# Covering a hydrophobic surface on a restriction endonuclease S subunit

How can a small protein cover a spread of aromatic and aliphatic side chains while also satisfying the polar groups among them? That was the problem posed by this site on a bacterial restriction endonuclease subunit S. The starting minibinder, 63 residues long, met it with two helices and an extended tail.

Target sequence: MVTDYVANGSFASLKANVTLYQEPNYAYFVRNTDLKSGTFEVFVDEHSYNFLSKSVLYGGEIIISNVGDVGSVFLCPKLNRPMTLGNNIIMLRPEQDNLRYYLYIWFKWLYGQSLIQGIKGGSAQPKFNKTDFKNLPIYLPPDDLLQRFHQSVQPMFELIAENTEENQRLSALRNTLLPKLMNGEVDVSDIDL

Starting binder: MDYFEFKFEEADTKDAKKMLEMFQEAYDNGKFSPEERKVMKAFLKLLKKLVENGVPFVFPFKD

The two are predicted to dock like this:
Amino acid sequence: MVTDYVANGSFASLKANVTLYQEPNYAYFVRNTDLKSGTFEVFVDEHSYNFLSKSVLYGGEIIISNVGDVGSVFLCPKLNRPMTLGNNIIMLRPEQDNLRYYLYIWFKWLYGQSLIQGIKGGSAQPKFNKTDFKNLPIYLPPDDLLQRFHQSVQPMFELIAENTEENQRLSALRNTLLPKLMNGEVDVSDIDL
Amino acid sequence: MDYFEFKFEEADTKDAKKMLEMFQEAYDNGKFSPEERKVMKAFLKLLKKLVENGVPFVFPFKD
């Protein structure tokens, strides 16, 4: 499956039905900048989340930036709230789970990036569209080789994901604690256990 | 779903060799953690086998 934020409706419909919050709410609104920083700062209410039914995130999806920071590739983390896909990014959810690590590597590194750069347009703001992305050629292994590859790399990706999630928690704690240390206002009640 | 059942187009073997060279260059010259290097090594090993067997490029997202 390939989808994005605008698959959920017209610009007017999205503006009328989606409300963004800078404070915690029902679900994360996952943006390119959040994926890069590892901190998730924008939220939607339950109404907005239910409206965005075509772009729900569950964790492990391949996310590619298609406007602005074109070509950045991520694996969606598993977070402690429901998640929905922000704007200016596309999501790939393979029907076979064993495709996700292969496709992540394919798009993230040199050759896959060269294909993405070939469909990039726009002089003022770089972008590509879903149609051009869906027409990209992919070098896919047969099922038996794909499964063996998946099994060999899965522990490494799980370890990387575990370390990334821990680092995100530690970074969130540091960002809360550092301003208070600079002001001499340290309180252990701000540290979530 | 069988990914080989996607629409196939005739692949240029020159493009497959160029693809492999680009991923090999990324492996040789890239800044990877030890875990990432193991992943890239496995990926390259897979790609080399596919190129040797003449596997074609596909369009898995094209209707």

Every structure and every effect on binding here was computed, and none was measured. Each step was compared with the working design, the best one up to that point.

## 1. M22R

M22R ranked lower than the starting design. In the binder's first helix, Met22 had rested against the target's Leu110 and Tyr111. A charged arginine probably suited that greasy patch poorly, but the variant could not be placed reliably, and the swap was dropped.

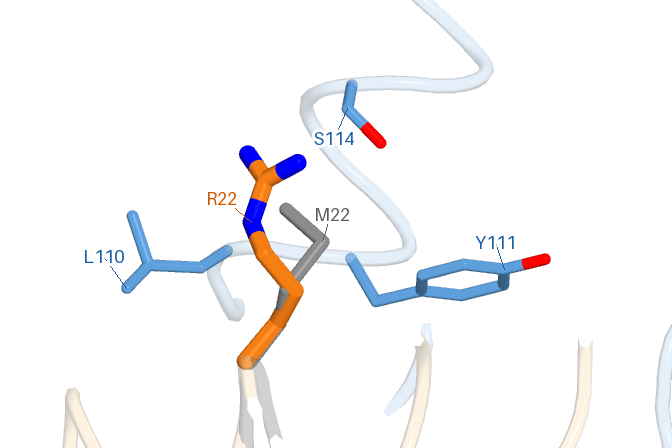
M22R near the target's Leu110, Tyr111 and Ser114, with the old side chain gray, the new one orange and target residues blue, as in all close-ups. These views use one predicted model apiece and draw its polar contacts as dashes; the discussion ignores those that don't recur across predictions.

## 2. L46F/V51L/F59M

L46F/V51L/F59M came out behind in the prediction and was set aside. In the binder's second helix, Leu46 had touched the target's Tyr102, Pro141, Leu145 and Phe149, and Val51 its Tyr139. The tail's Phe59 had lain along target residues Asn135 to Pro137. All three stayed hydrophobic, suggesting a problem of shape, though no dependable binding geometry emerged and no single swap could be blamed.

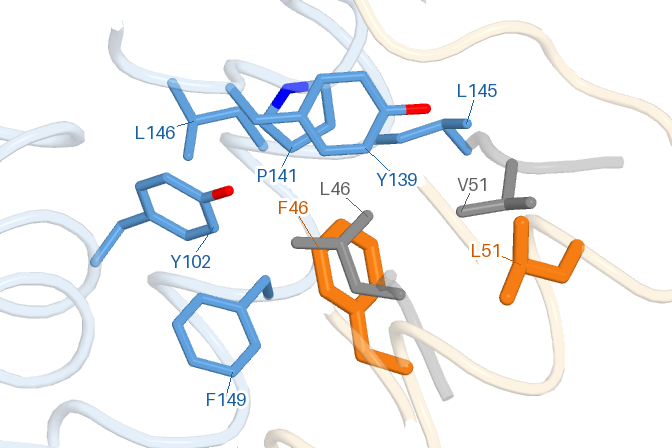
L46F and V51L near the target's Tyr102, Tyr139, Pro141, Leu145 and Phe149.

## 3. F4L/K49I/F59Y

F4L/K49I/F59Y ranked higher and became the working design. Binder position 4 made no consistent target contact before or after. Lys49 had sat near the target's Arg148, whereas isoleucine just grazed its Leu145. Tyr59 kept the phenylalanine's contacts. Relief of repulsion between positive charges was a plausible explanation, but no swap was tested alone.

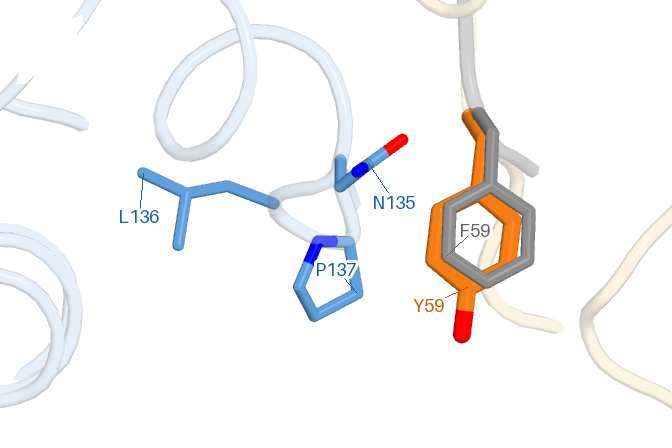
F59Y beside the target's Asn135, Leu136 and Pro137.

## 4. M19H/L50F/F61L

M19H/L50F/F61L fell far behind in the prediction and was discarded. The binder's Met19 had nestled among the target's Trp106, Tyr111 and Tyr139, Leu50 against Tyr139 and Pro141, and Phe61 in a pocket including Val2, Leu92, Phe107 and Ile138. Added polarity, added bulk or an underfilled pocket could each have hurt, and the variant's placement was too uncertain to say which.

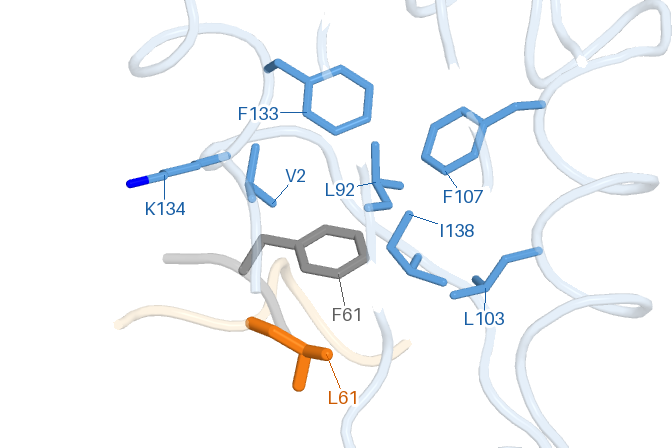
F61L, with the variant laid onto the earlier design's pose, among the target's Val2, Leu92, Phe107 and Ile138.

## 5. D15E

D15E came out ahead in the prediction and was carried forward. Asp15, in the binder's first helix, had made no lasting target contact. Glutamate lay against the target's Tyr111 and hydrogen-bonded to it. With the charge unchanged, the extra methylene apparently supplied the necessary reach.

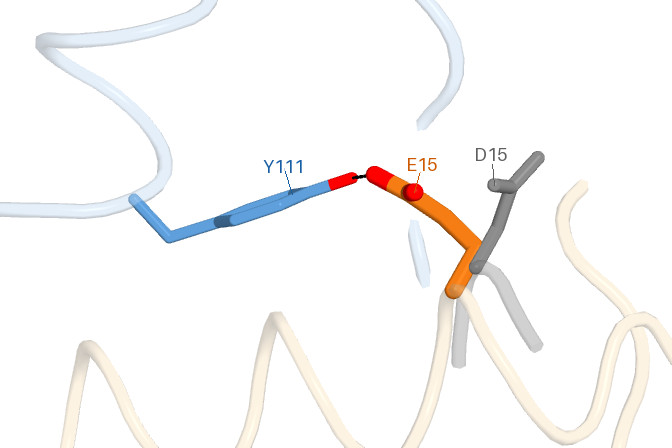
D15E beside the target's Tyr111.

## 6. F57Q

F57Q ranked about level with the working design and was not adopted. In the binder's tail, Phe57 had touched the target's Tyr111, Pro137 and Tyr139, and glutamine retained the latter two. The target's Tyr139 also traded hydrogen bonds with the binder's backbone at Leu50 and Val51 for one at Ala16. The ring at 57 seemed dispensable.

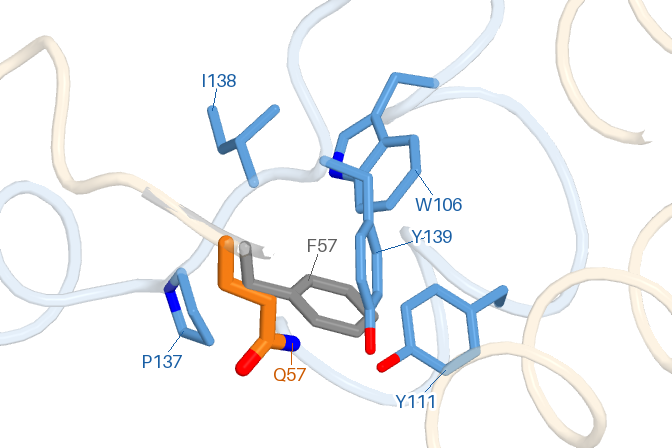
F57Q near the target's Tyr111, Pro137 and Tyr139.

## 7. F57V

With F57V the design ranked lower, so Phe57 stayed. Valine kept and lost the same target partners as glutamine, so the contacts did not explain the difference. Possibly a short, branched side chain fitted less well than either longer one.

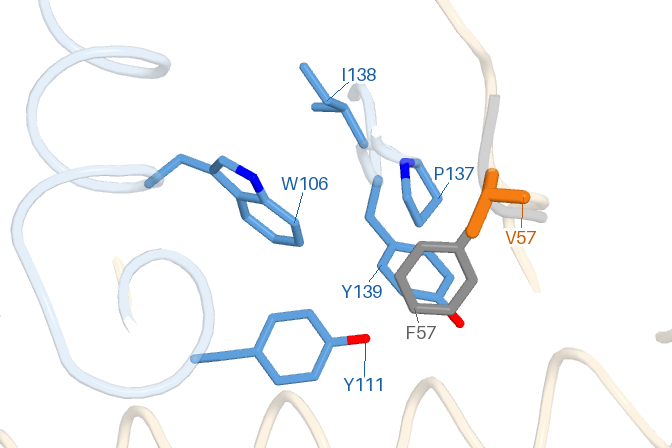
F57V near the target's Tyr111, Pro137 and Tyr139.

## 8. K62D

K62D came out behind in the prediction and was dropped. Near the tail's end, the binder's Lys62 had formed a backbone-to-backbone hydrogen bond with the target's Lys134, while aspartate held no stable contact. Any aspartate has the backbone groups for that bond, so the swap probably acted by changing how the tail lay.

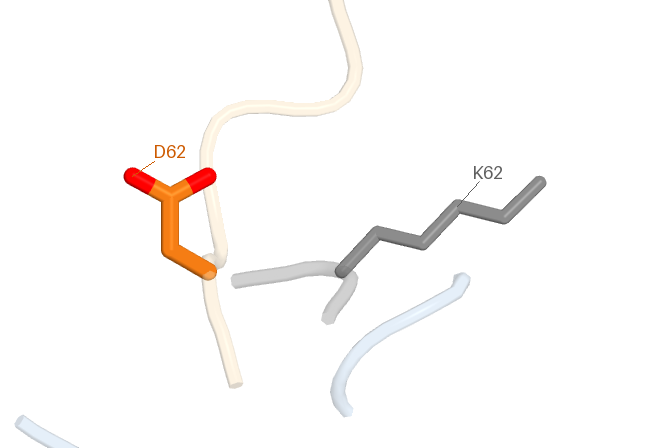
K62D, with the old binder laid onto the new pose and no target residue close enough to be drawn.

## 9. V58I

V58I also ranked lower and was not kept. Like the binder's Val58, isoleucine paired its backbone with the target's Ile138 and touched Leu140, but it no longer packed against Ile138. One added carbon may have spoiled a close fit.

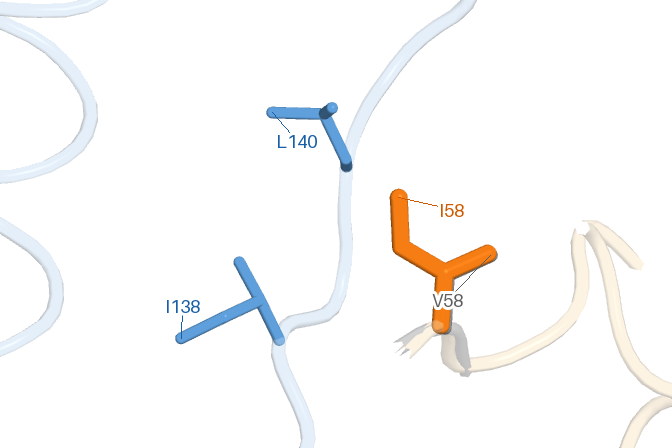
V58I beside the target's Ile138 and Leu140.

## 10. F23Y

F23Y came out ahead in the prediction and joined the working design. Phe23, in the binder's first helix, had leaned on the target's Trp106, Trp109 and Tyr111. Tyrosine exchanged Trp106 for Leu110 and hydrogen-bonded to the backbone of Trp109 and Tyr111. Neighboring contacts shifted too, but the likely benefit was a hydroxyl that satisfied backbone polar groups while the ring stayed packed.

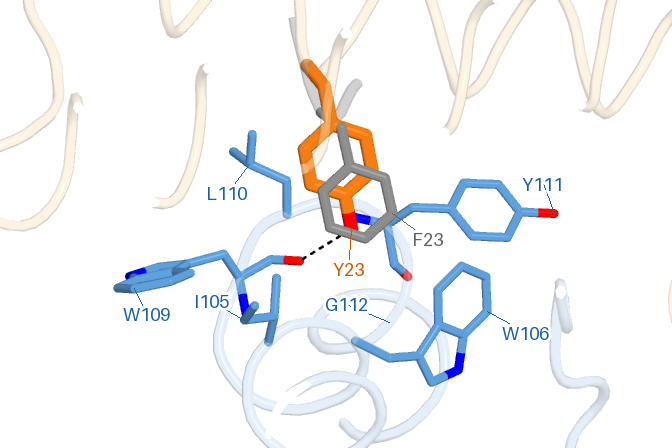
F23Y near the target's Trp106, Trp109, Leu110 and Tyr111.

## 11. P60T

P60T ranked lower, leaving proline in place. The binder's Pro60 had rested on the target's Ile138. Threonine made a backbone hydrogen bond there instead, and the whole binder shifted, gaining contacts at its amino terminus but losing several with the target's Tyr139. Proline's rigidity may have kept the tail in register.

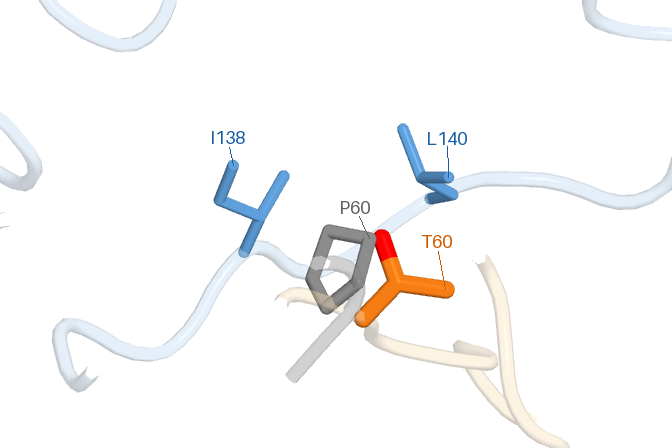
P60T beside the target's Ile138 and Leu140.

## 12. E36R/L46F/L47F

E36R/L46F/L47F ranked far lower and was abandoned. In the binder's second helix, Glu36 had lain against the target's Trp109, whereas arginine hydrogen-bonded to its Tyr104. Both phenylalanines kept the leucines' partners, including the target's Tyr139 for position 47. However, the binder's Tyr23 lost its hydrogen bonds to the target backbone. The swaps together seemed to disturb the neighboring helix.

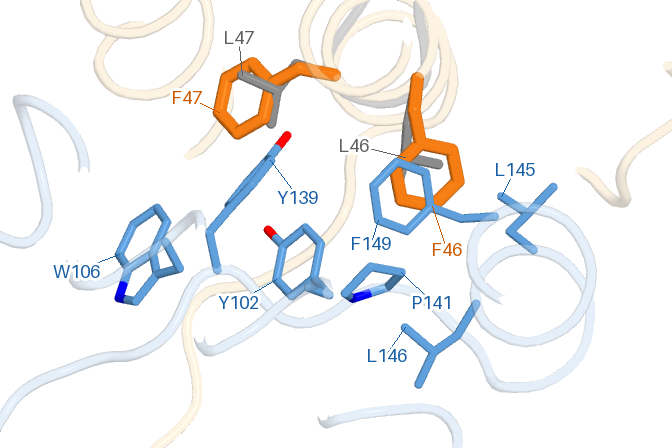
L46F and L47F near the target's Tyr102, Tyr139, Pro141, Leu145 and Phe149.

## 13. L50Y

L50Y came out far behind in the prediction, so leucine stayed. The binder's Leu50 had packed against the target's Tyr139 and Pro141, with a backbone hydrogen bond to Tyr139. Tyrosine reached further and hydrogen-bonded to the target's Tyr102, but both it and the binder's Val51 lost their backbone bonds to Tyr139. The larger ring probably disrupted that arrangement.

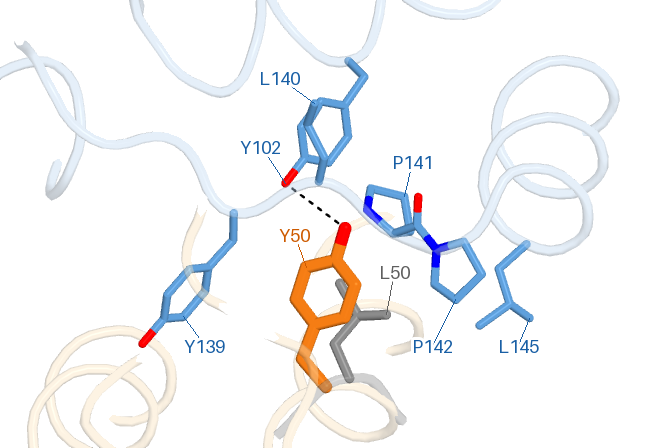
L50Y among the target's Tyr102, Tyr139, Leu140 and Pro141.

## 14. L50F

L50F likewise ranked far lower and was rejected. Phenylalanine touched only the target's Pro141, and the binder's Ala16 and Leu47 also lost hold of Tyr139. Since both aromatics fared badly, ring bulk seemed a likelier cause than the hydroxyl. This swap may also have contributed to the drop in step 4.

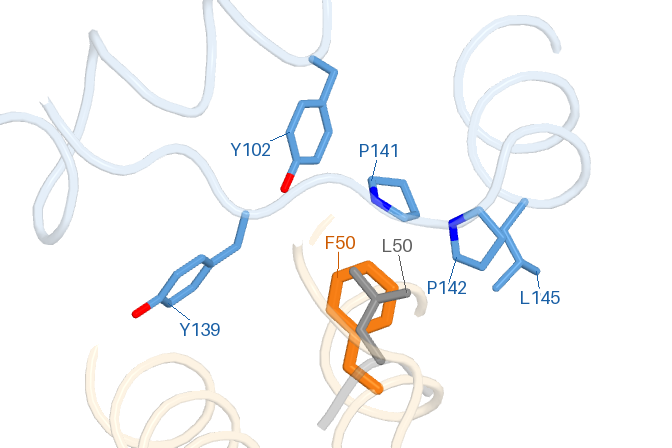
L50F near the target's Tyr102, Tyr139 and Pro141.

## 15. L46E

L46E left the ranking essentially unchanged and was not taken up. Unlike the binder's Leu46, glutamate missed the target's Tyr102 and Pro141, but it still touched Leu145 and Phe149 and formed a salt bridge with Arg148. The charge pair may have offset the lost packing.

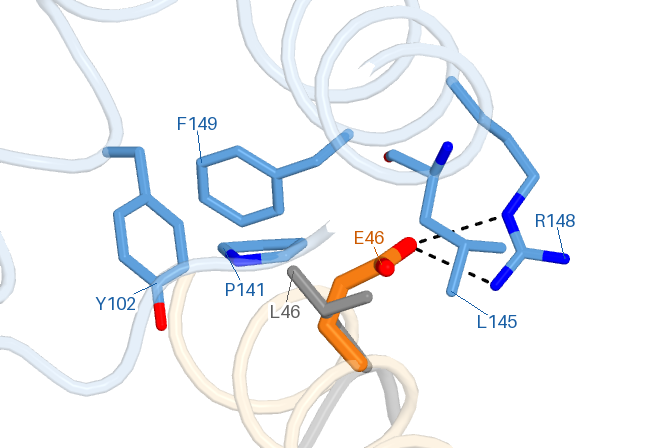
L46E near the target's Leu145, Arg148 and Phe149.

## What this target wants from a binder

The best design overall carried F4L/D15E/F23Y/K49I/F59Y. It ranked far higher than the start, with a confidently predicted interface.

Final binder: MDYLEFKFEEADTKEAKKMLEMYQEAYDNGKFSPEERKVMKAFLKLLKILVENGVPFVYPFKD

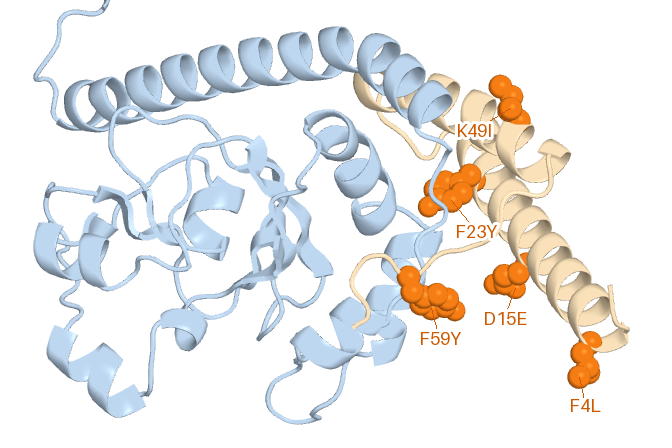
The final complex, with the target pale blue, the binder pale orange and side chains that differ from the start as orange spheres.

The predictions favored a hydrophobic interface with well-placed polar groups. In the binder's first helix, that meant Met19 and Met22 over the target's aromatic patch, glutamate at 15 to reach its Tyr111, and tyrosine at 23 to bond with its backbone. In the second helix, Val39, Phe43 and Leu46 covered the target's nonpolar helices, although the first two were never varied and position 46 tolerated glutamate. Leucine was preferred at 50, beside the target's Tyr139.

Along the binder's tail, the predictions favored valine at 58, proline at 60 and lysine at 62, with the backbone paired to the target's Ile138 and Lys134. Phe61 filled a hydrophobic pocket but was never tested alone, and position 57 accepted phenylalanine or glutamine.

They disfavored aromatic rings at binder position 50 most clearly, along with arginine at 22, valine at 57 and the swaps tried at 58, 60 and 62. A new hydrogen bond tended to help the prediction only when the packing around the target's Tyr139 survived.